User: What surface does this minibinder cover on its target, a polyketide cyclase/dehydrase?

Model: The modelled site is mostly helices and loops, with many nonpolar side chains and some arginines. All structures and binding outcomes here are computed, not measured.

User: Here is the target: MAYTLAPTDESFLEAAPKRFQETFAIPRPAADVWAELTADNTLSWCRALGGQGATWTSPRPFGVGTTRKVKVLRGLLALDERYIVWEEGRRKAFVGVRSNLPLLKRVAEDYLVEPDGESACRFTWTVGVEPTAVGRPGSPLNAAIFASLFKDTRRHYGIG

And the starting binder: MKRLKRIFELIEELFDLDDDIDEEDGQEIADLLTRIYEKYESGEFDEKDIEDFEARVEKILKKR

The predicted pose of the binder on its target:
Amino acid sequence: MAYTLAPTDESFLEAAPKRFQETFAIPRPAADVWAELTADNTLSWCRALGGQGATWTSPRPFGVGTTRKVKVLRGLLALDERYIVWEEGRRKAFVGVRSNLPLLKRVAEDYLVEPDGESACRFTWTVGVEPTAVGRPGSPLNAAIFASLFKDTRRHYGIG
Amino acid sequence: MKRLKRIFELIEELFDLDDDIDEEDGQEIADLLTRIYEKYESGEFDEKDIEDFEARVEKILKKR
């Protein structure tokens, strides 16, 4: 990974110039969804990330400081991620730290899972992105990637 | 900045048509992009670089 992203924190999710967000009303207990979001094969249902989904790159137990890697389009775009918020069973958020292309200045994502009774939950996925100057023309691609991730998540949980 | 817009349009076509690009092709495109951005940073970027990138993307798209 040749390009280091700018330092950022969770306040960026409010301040980001580009934001993507979806709330999924899932007919599964919150604990089941959290288990899938923290599983070894997490996000394997997202076709943009390939069959392996995201790859955890630090050992369990997970928490603040946990690292993960994602590859889009079979490695065309790759991002190293570090978790900066971890509320077990409820909320986790990461910032992007390194990439193979100089397209993103800052990126952060927040995963919030809230019970809705004992057999359902709401999962809110929030993404904030600030492109570099040379990455700014790629804003439609960023939108397409996150739309694909959200679409595949809806399909995975049978909700759209 | 407008000159780089065509490059992102081509990447978007790859993404829209097929998330199933093989890993070798993905890495080759990433290497081409790296060279283009290095030339852009150094002031050596020209239209030939976009044409070369377009030709390679079109070759990948034709595999489908």

What happens with the binder swaps D22E, in a loop, and A30W, in helix 2?

Model: The start has no reliable pose, so neither old residue has known contacts. Predicted binding is reduced. This design cannot be placed confidently either, leaving the cause unclear, and the start remains the current lead.

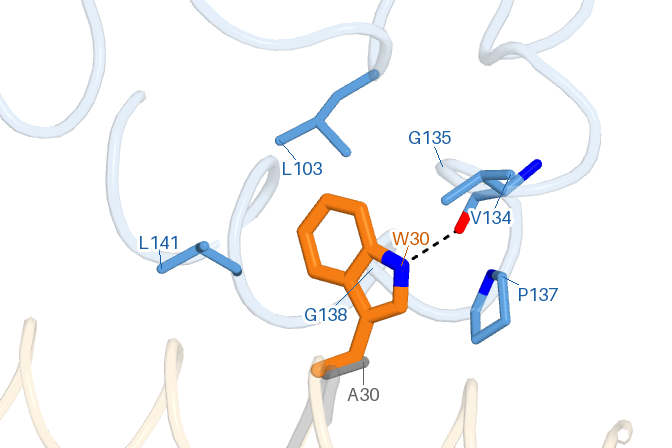
A30W near target L103, V134 and L141, with the old binder overlaid on the new pose; old side chains are gray, new ones orange and target residues blue. Dashes in these pictures mark polar contacts in a single prediction; only those that persist from model to model count as bonds in the text.

User: What about M1H at the tip and D18V in helix 1?

Model: Again, the old contacts are unknown. Predicted binding is greatly improved, making this the current lead. V18 rests against target L73 and makes a backbone hydrogen bond with R74, while H1 grazes P137. Replacing a charge beside a leucine plausibly helps, though the swaps are not separated.

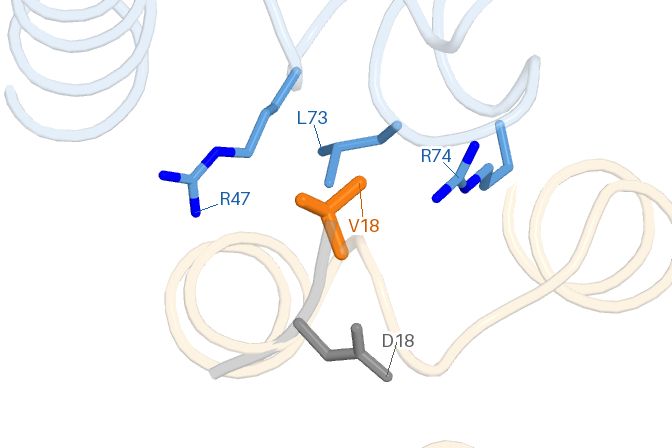
D18V with target R47, L73 and R74.

User: And E12F in helix 1?

Model: E12 lies against target P140 and L141. Predicted binding is reduced. The ring keeps both and adds A144, and binder E23 gains a salt bridge to target K71, so the contacts don't explain the loss.

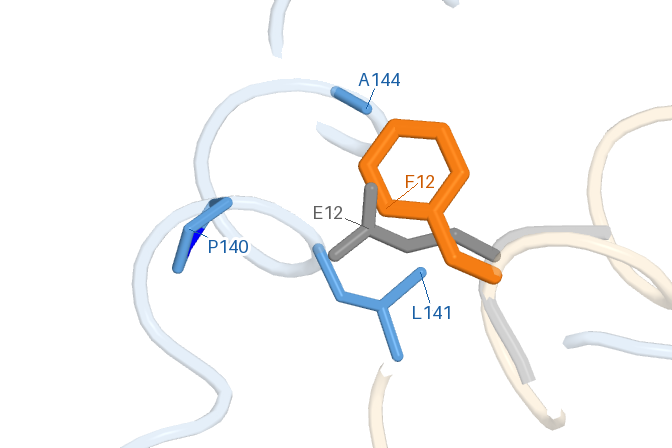
E12F with target P140, L141 and A144.

User: What does V18A do?

Model: V18 meets target L73 and R74. The swap leaves predicted binding greatly reduced. Alanine only brushes L73, and binder D19 loses its salt bridge to R74. A lone methyl group is probably too short here.

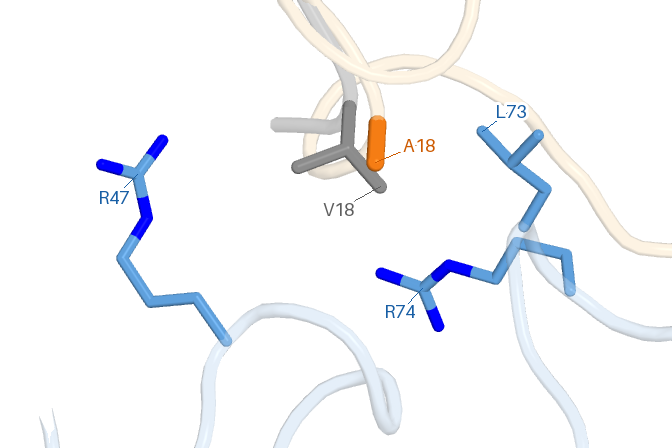
V18A with target R47, L73 and R74.

User: How about F8V with A30L?

Model: F8, in helix 1, covers target L103, G135, P137 and G138, while A30 touches L76. Predicted binding is sharply reduced, and no reliable pose remains. Losing the ring, crowding L76, or both could be responsible.

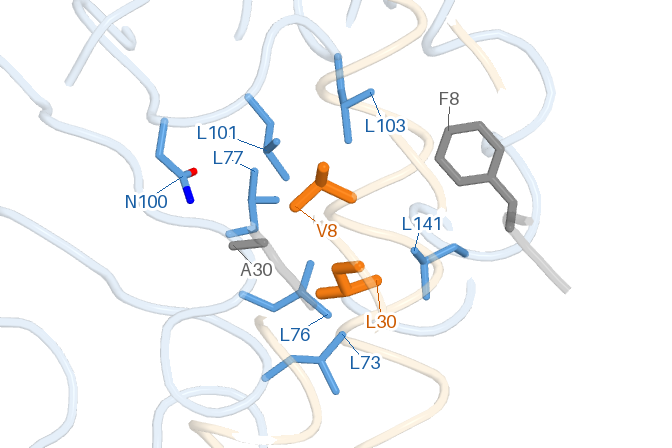
F8V and A30L overlaid on the earlier pose, near target L76, L103 and L141.

User: What about E41L in helix 2?

Model: E41 only skims target V134. Predicted binding is reduced. Leucine finds no consistent partner, so it may simply expose a greasy side chain to water.

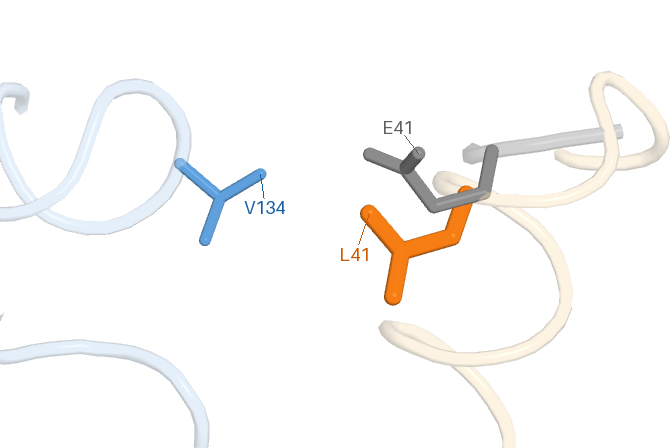
E41L with target V134.

User: And F15Y in helix 1?

Model: F15 nestles among target A48, L73, L141, A144, I145 and S148. The result is greatly reduced predicted binding. Tyrosine keeps only L73, and binder V18, D19 and I21 lose contacts too. The pocket likely lacks room for the added hydroxyl.

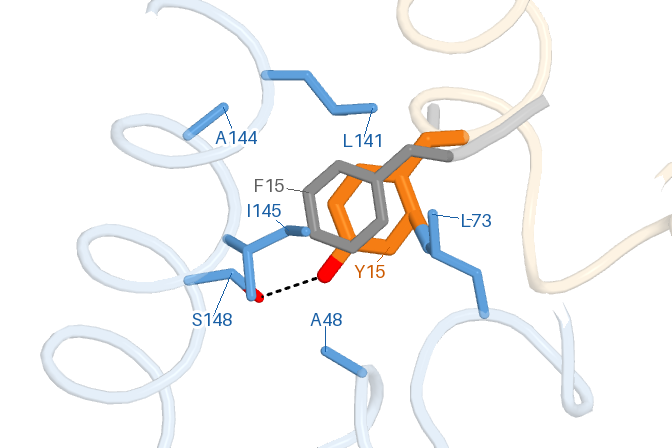
F15Y with target A48, L73, L141, A144, I145 and S148.

User: What about F15H with I21L?

Model: F15 fills that pocket, and I21, in the loop, lies against target R74 with a backbone hydrogen bond. Predicted binding is improved, and both swaps enter the current lead. H15 touches L73, A144 and I145 and hydrogen bonds to S148, while L21 keeps only the backbone bond. A compact polar ring may suit a pocket containing serine, but neither swap is tested alone.

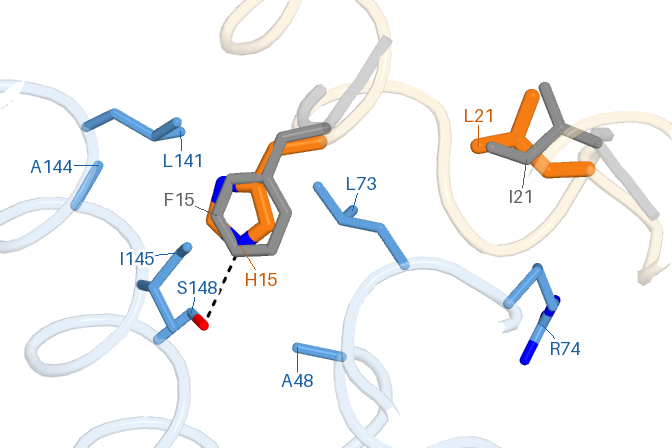
F15H and I21L with target L73, R74, A144, I145 and S148.

User: How does D22T fare?

Model: D22 makes only glancing contact with target R74. With predicted binding improved, this design becomes the current lead. Threonine touches R74 just as lightly, but binder I11 now reaches target L76, and V18 reaches A48. The loop may be seating helix 1 better.

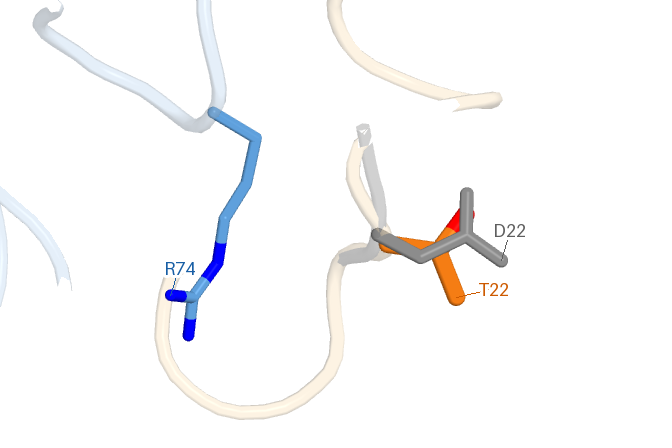
D22T with target R74.

User: And E12V with D19N?

Model: E12 rests on target P140 and L141, and D19, also in helix 1, now forms a salt bridge with R47. Predicted binding is reduced. V12 keeps only L141, N19 merely grazes R47 and R74, and binder H15 loses its bond to S148. Either swap could be loosening the helix.

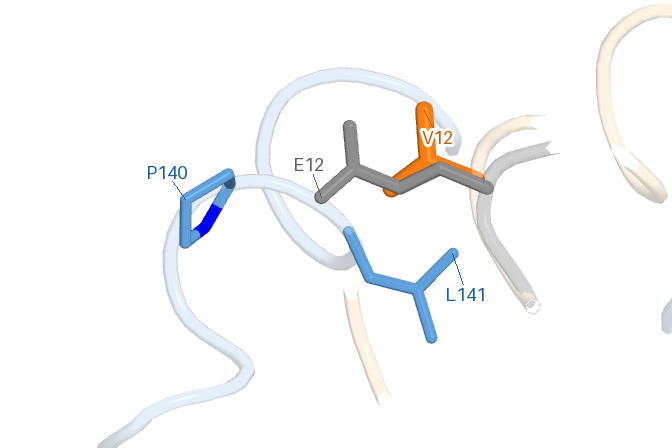
E12V with target P140 and L141.

User: What does I11F do?

Model: I11 sits between target L76 and L141. Predicted binding is greatly reduced. The ring touches both, but binder E12, H15 and V18 each lose an interaction, suggesting that the bulk displaces helix 1.

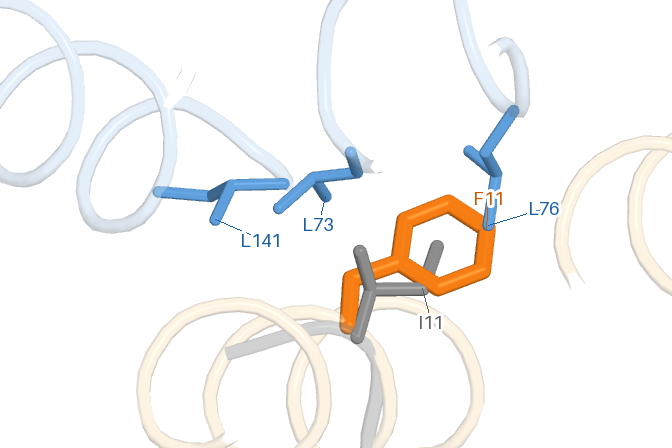
I11F with target L73, L76 and L141.

User: How about D19M with G26Y?

Model: D19 pairs with target R47, and G26, in helix 2, skims L73 through L76. Predicted binding is sharply reduced, with no dependable pose. Tyrosine may not fit where glycine passes so close, but the charge pair is removed too.

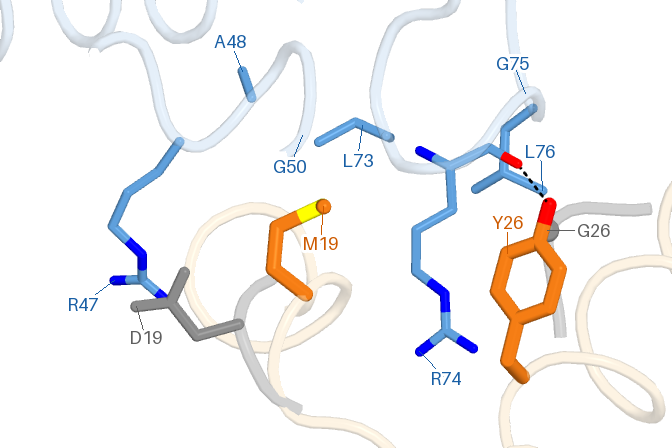
D19M and G26Y with target R47 and L73 through L76.

User: What does V18A do in the current lead?

Model: Here V18 contacts target R47, A48 and L73, with its backbone bond to R74. Predicted binding is again greatly reduced. Alanine only brushes all four, and distant binder Y37 slips off target L101 and L103. Valine appears to help position the whole binder.

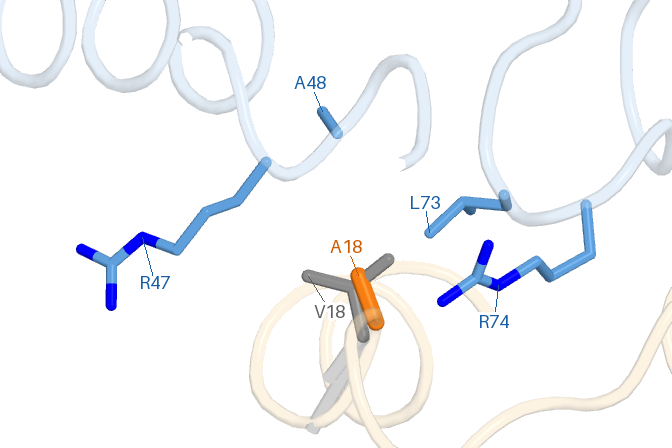
V18A with target R47, A48, L73 and R74.

User: And A30T?

Model: A30 sits against target L76. This design has greatly reduced predicted binding. Threonine only grazes G75, L76 and N100. Its larger, branched side chain probably disturbs a close fit, consistent with the losses in designs carrying tryptophan or leucine here.

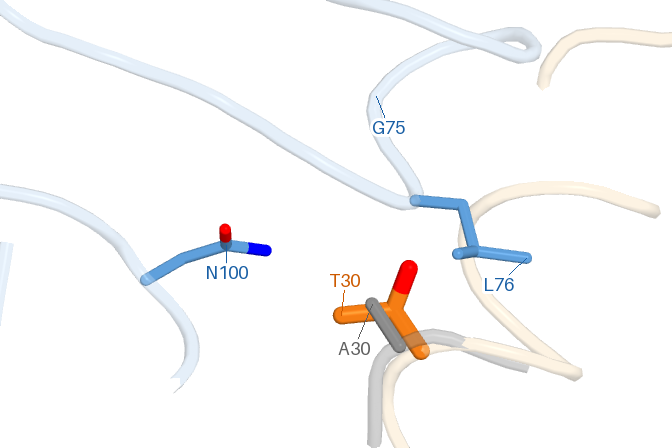
A30T with target G75, L76 and N100.

User: What about E12L?

Model: E12 touches target P140 and L141. Predicted binding is essentially unchanged, so the current lead stays. Leucine keeps only L141. Across the variants here, extra hydrophobicity seems to offer no advantage.

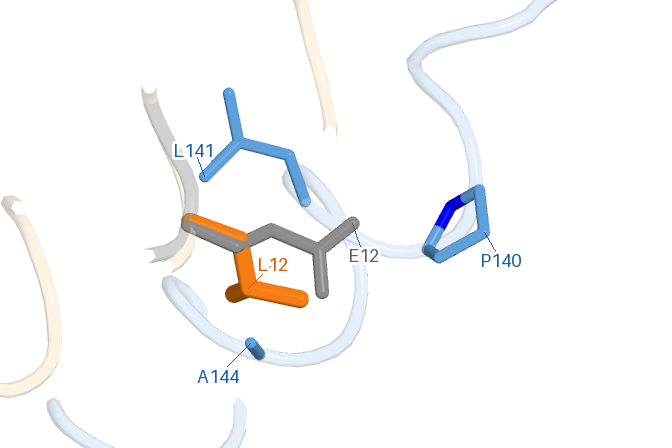
E12L with target P140, L141 and A144.

User: And V18F with Q27Y?

Model: V18 contacts target R47, A48, L73 and R74, while Q27, in helix 2, brushes R74. Predicted binding is greatly reduced. Y27 meets G75 and hydrogen bonds to K71, but F18 loses L73 and the R74 bond, and binder H15 loses S148. The ring at 18 may be too large, though Q27Y could contribute.

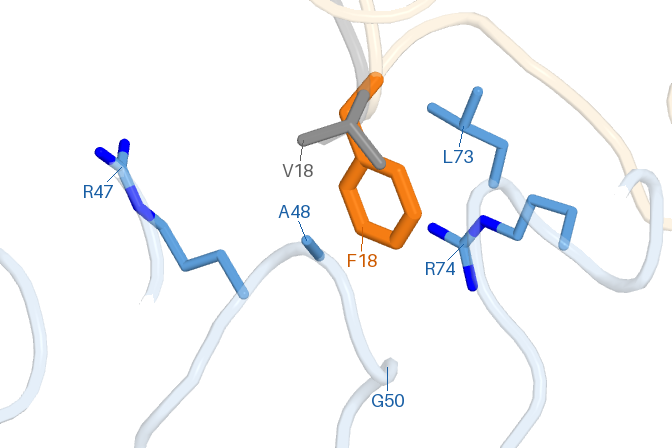
V18F with target R47, A48, L73 and R74.

User: What happens with L21E?

Model: L21 makes a backbone hydrogen bond with target R74. Predicted binding is sharply reduced, and the pose becomes uncertain. Glutamate could make the same backbone bond, so the loop may depend on a nonpolar side chain, such as leucine or isoleucine, for its shape.

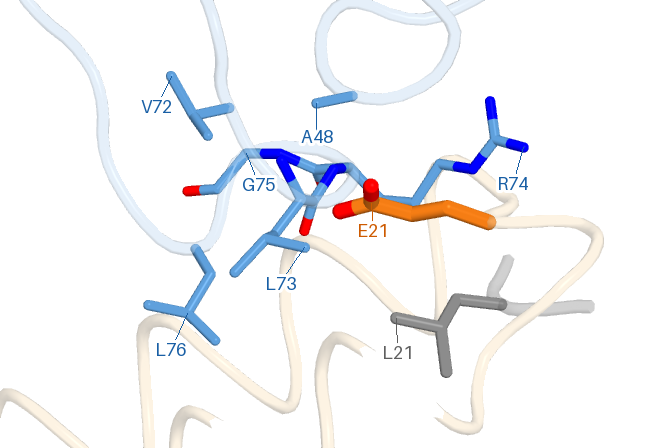
L21E overlaid on the earlier pose, near target L73 and R74.

User: How about I29F in helix 2?

Model: I29 leans on target L76. Predicted binding is improved, giving a new current lead. F29 keeps that contact, and binder L21 gains target L73, although D19 loses its salt bridge to R47. The ring may fill the space beside L76 more fully.

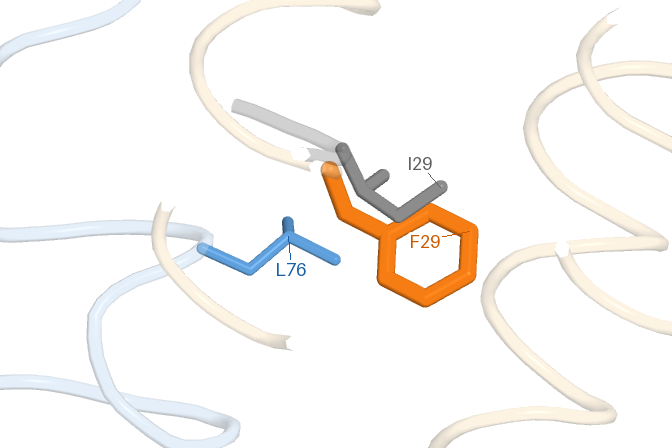
I29F with target L76.

User: And F8Y with L14I, both in helix 1?

Model: F8 covers target L103, G135, P137 and G138, while L14 grazes L73 and L76. Predicted binding is greatly reduced. Y8 trades G135 for V134, hydrogen bonding to its backbone, and I14 settles against L76. These contacts don't explain the loss or show which swap causes it.

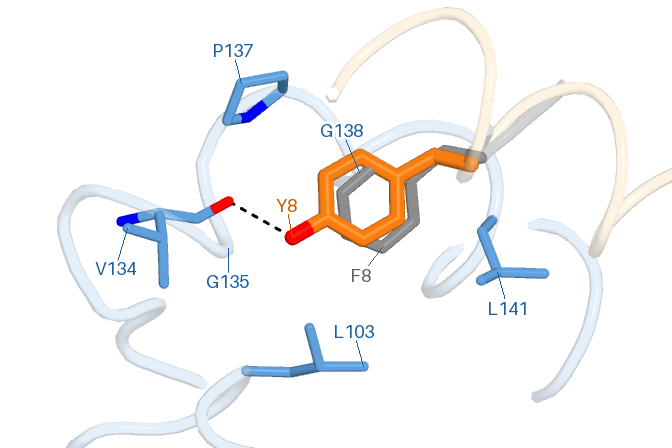
F8Y with target L103, V134, G135, P137 and G138.

User: Which design is best overall?

Model: The one carrying M1H, F15H, D18V, I21L, D22T and I29F. Its modelled interface is confident, and predicted binding is greatly improved over the start.

Its sequence is: HKRLKRIFELIEELHDLVDDLTEEDGQEFADLLTRIYEKYESGEFDEKDIEDFEARVEKILKKR

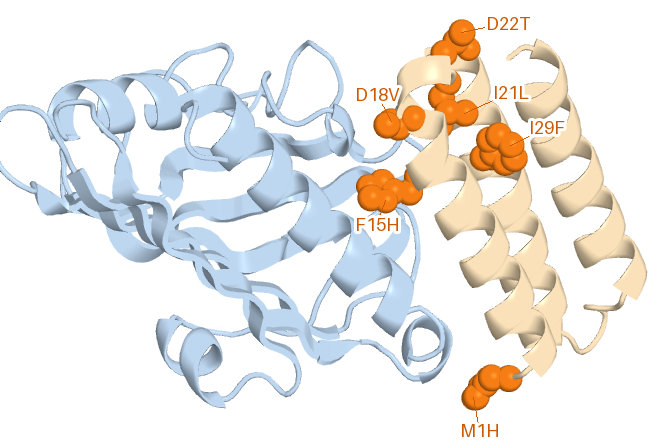
The final complex, with the target pale blue, the binder pale orange and side chains differing from the start as orange spheres.

User: So what does this target want from a binder?

Model: The predictions favor closely fitted, mostly nonpolar side chains. In helix 1, binder F8 covers the target's L103 and G135–G138 patch, I11 spans L76 and L141, and V18 meets R47 and L73. Position 15 takes a compact ring, with histidine able to bond to target S148.

In the loop, they favor leucine at 21, beside target L73 and R74, and threonine at 22. In helix 2, aromatic F29 and small A30 sit against target L76. L33, Y37 and Y40, never varied, extend the interface across target L101–L103 and V134.

The predictions argue against phenylalanine at 11, tyrosine at 15, alanine at 18, glutamate at 21 and anything larger at 30. Added hydrophobicity at 12 or 41 brings no predicted gain, and D19's salt bridges appear dispensable.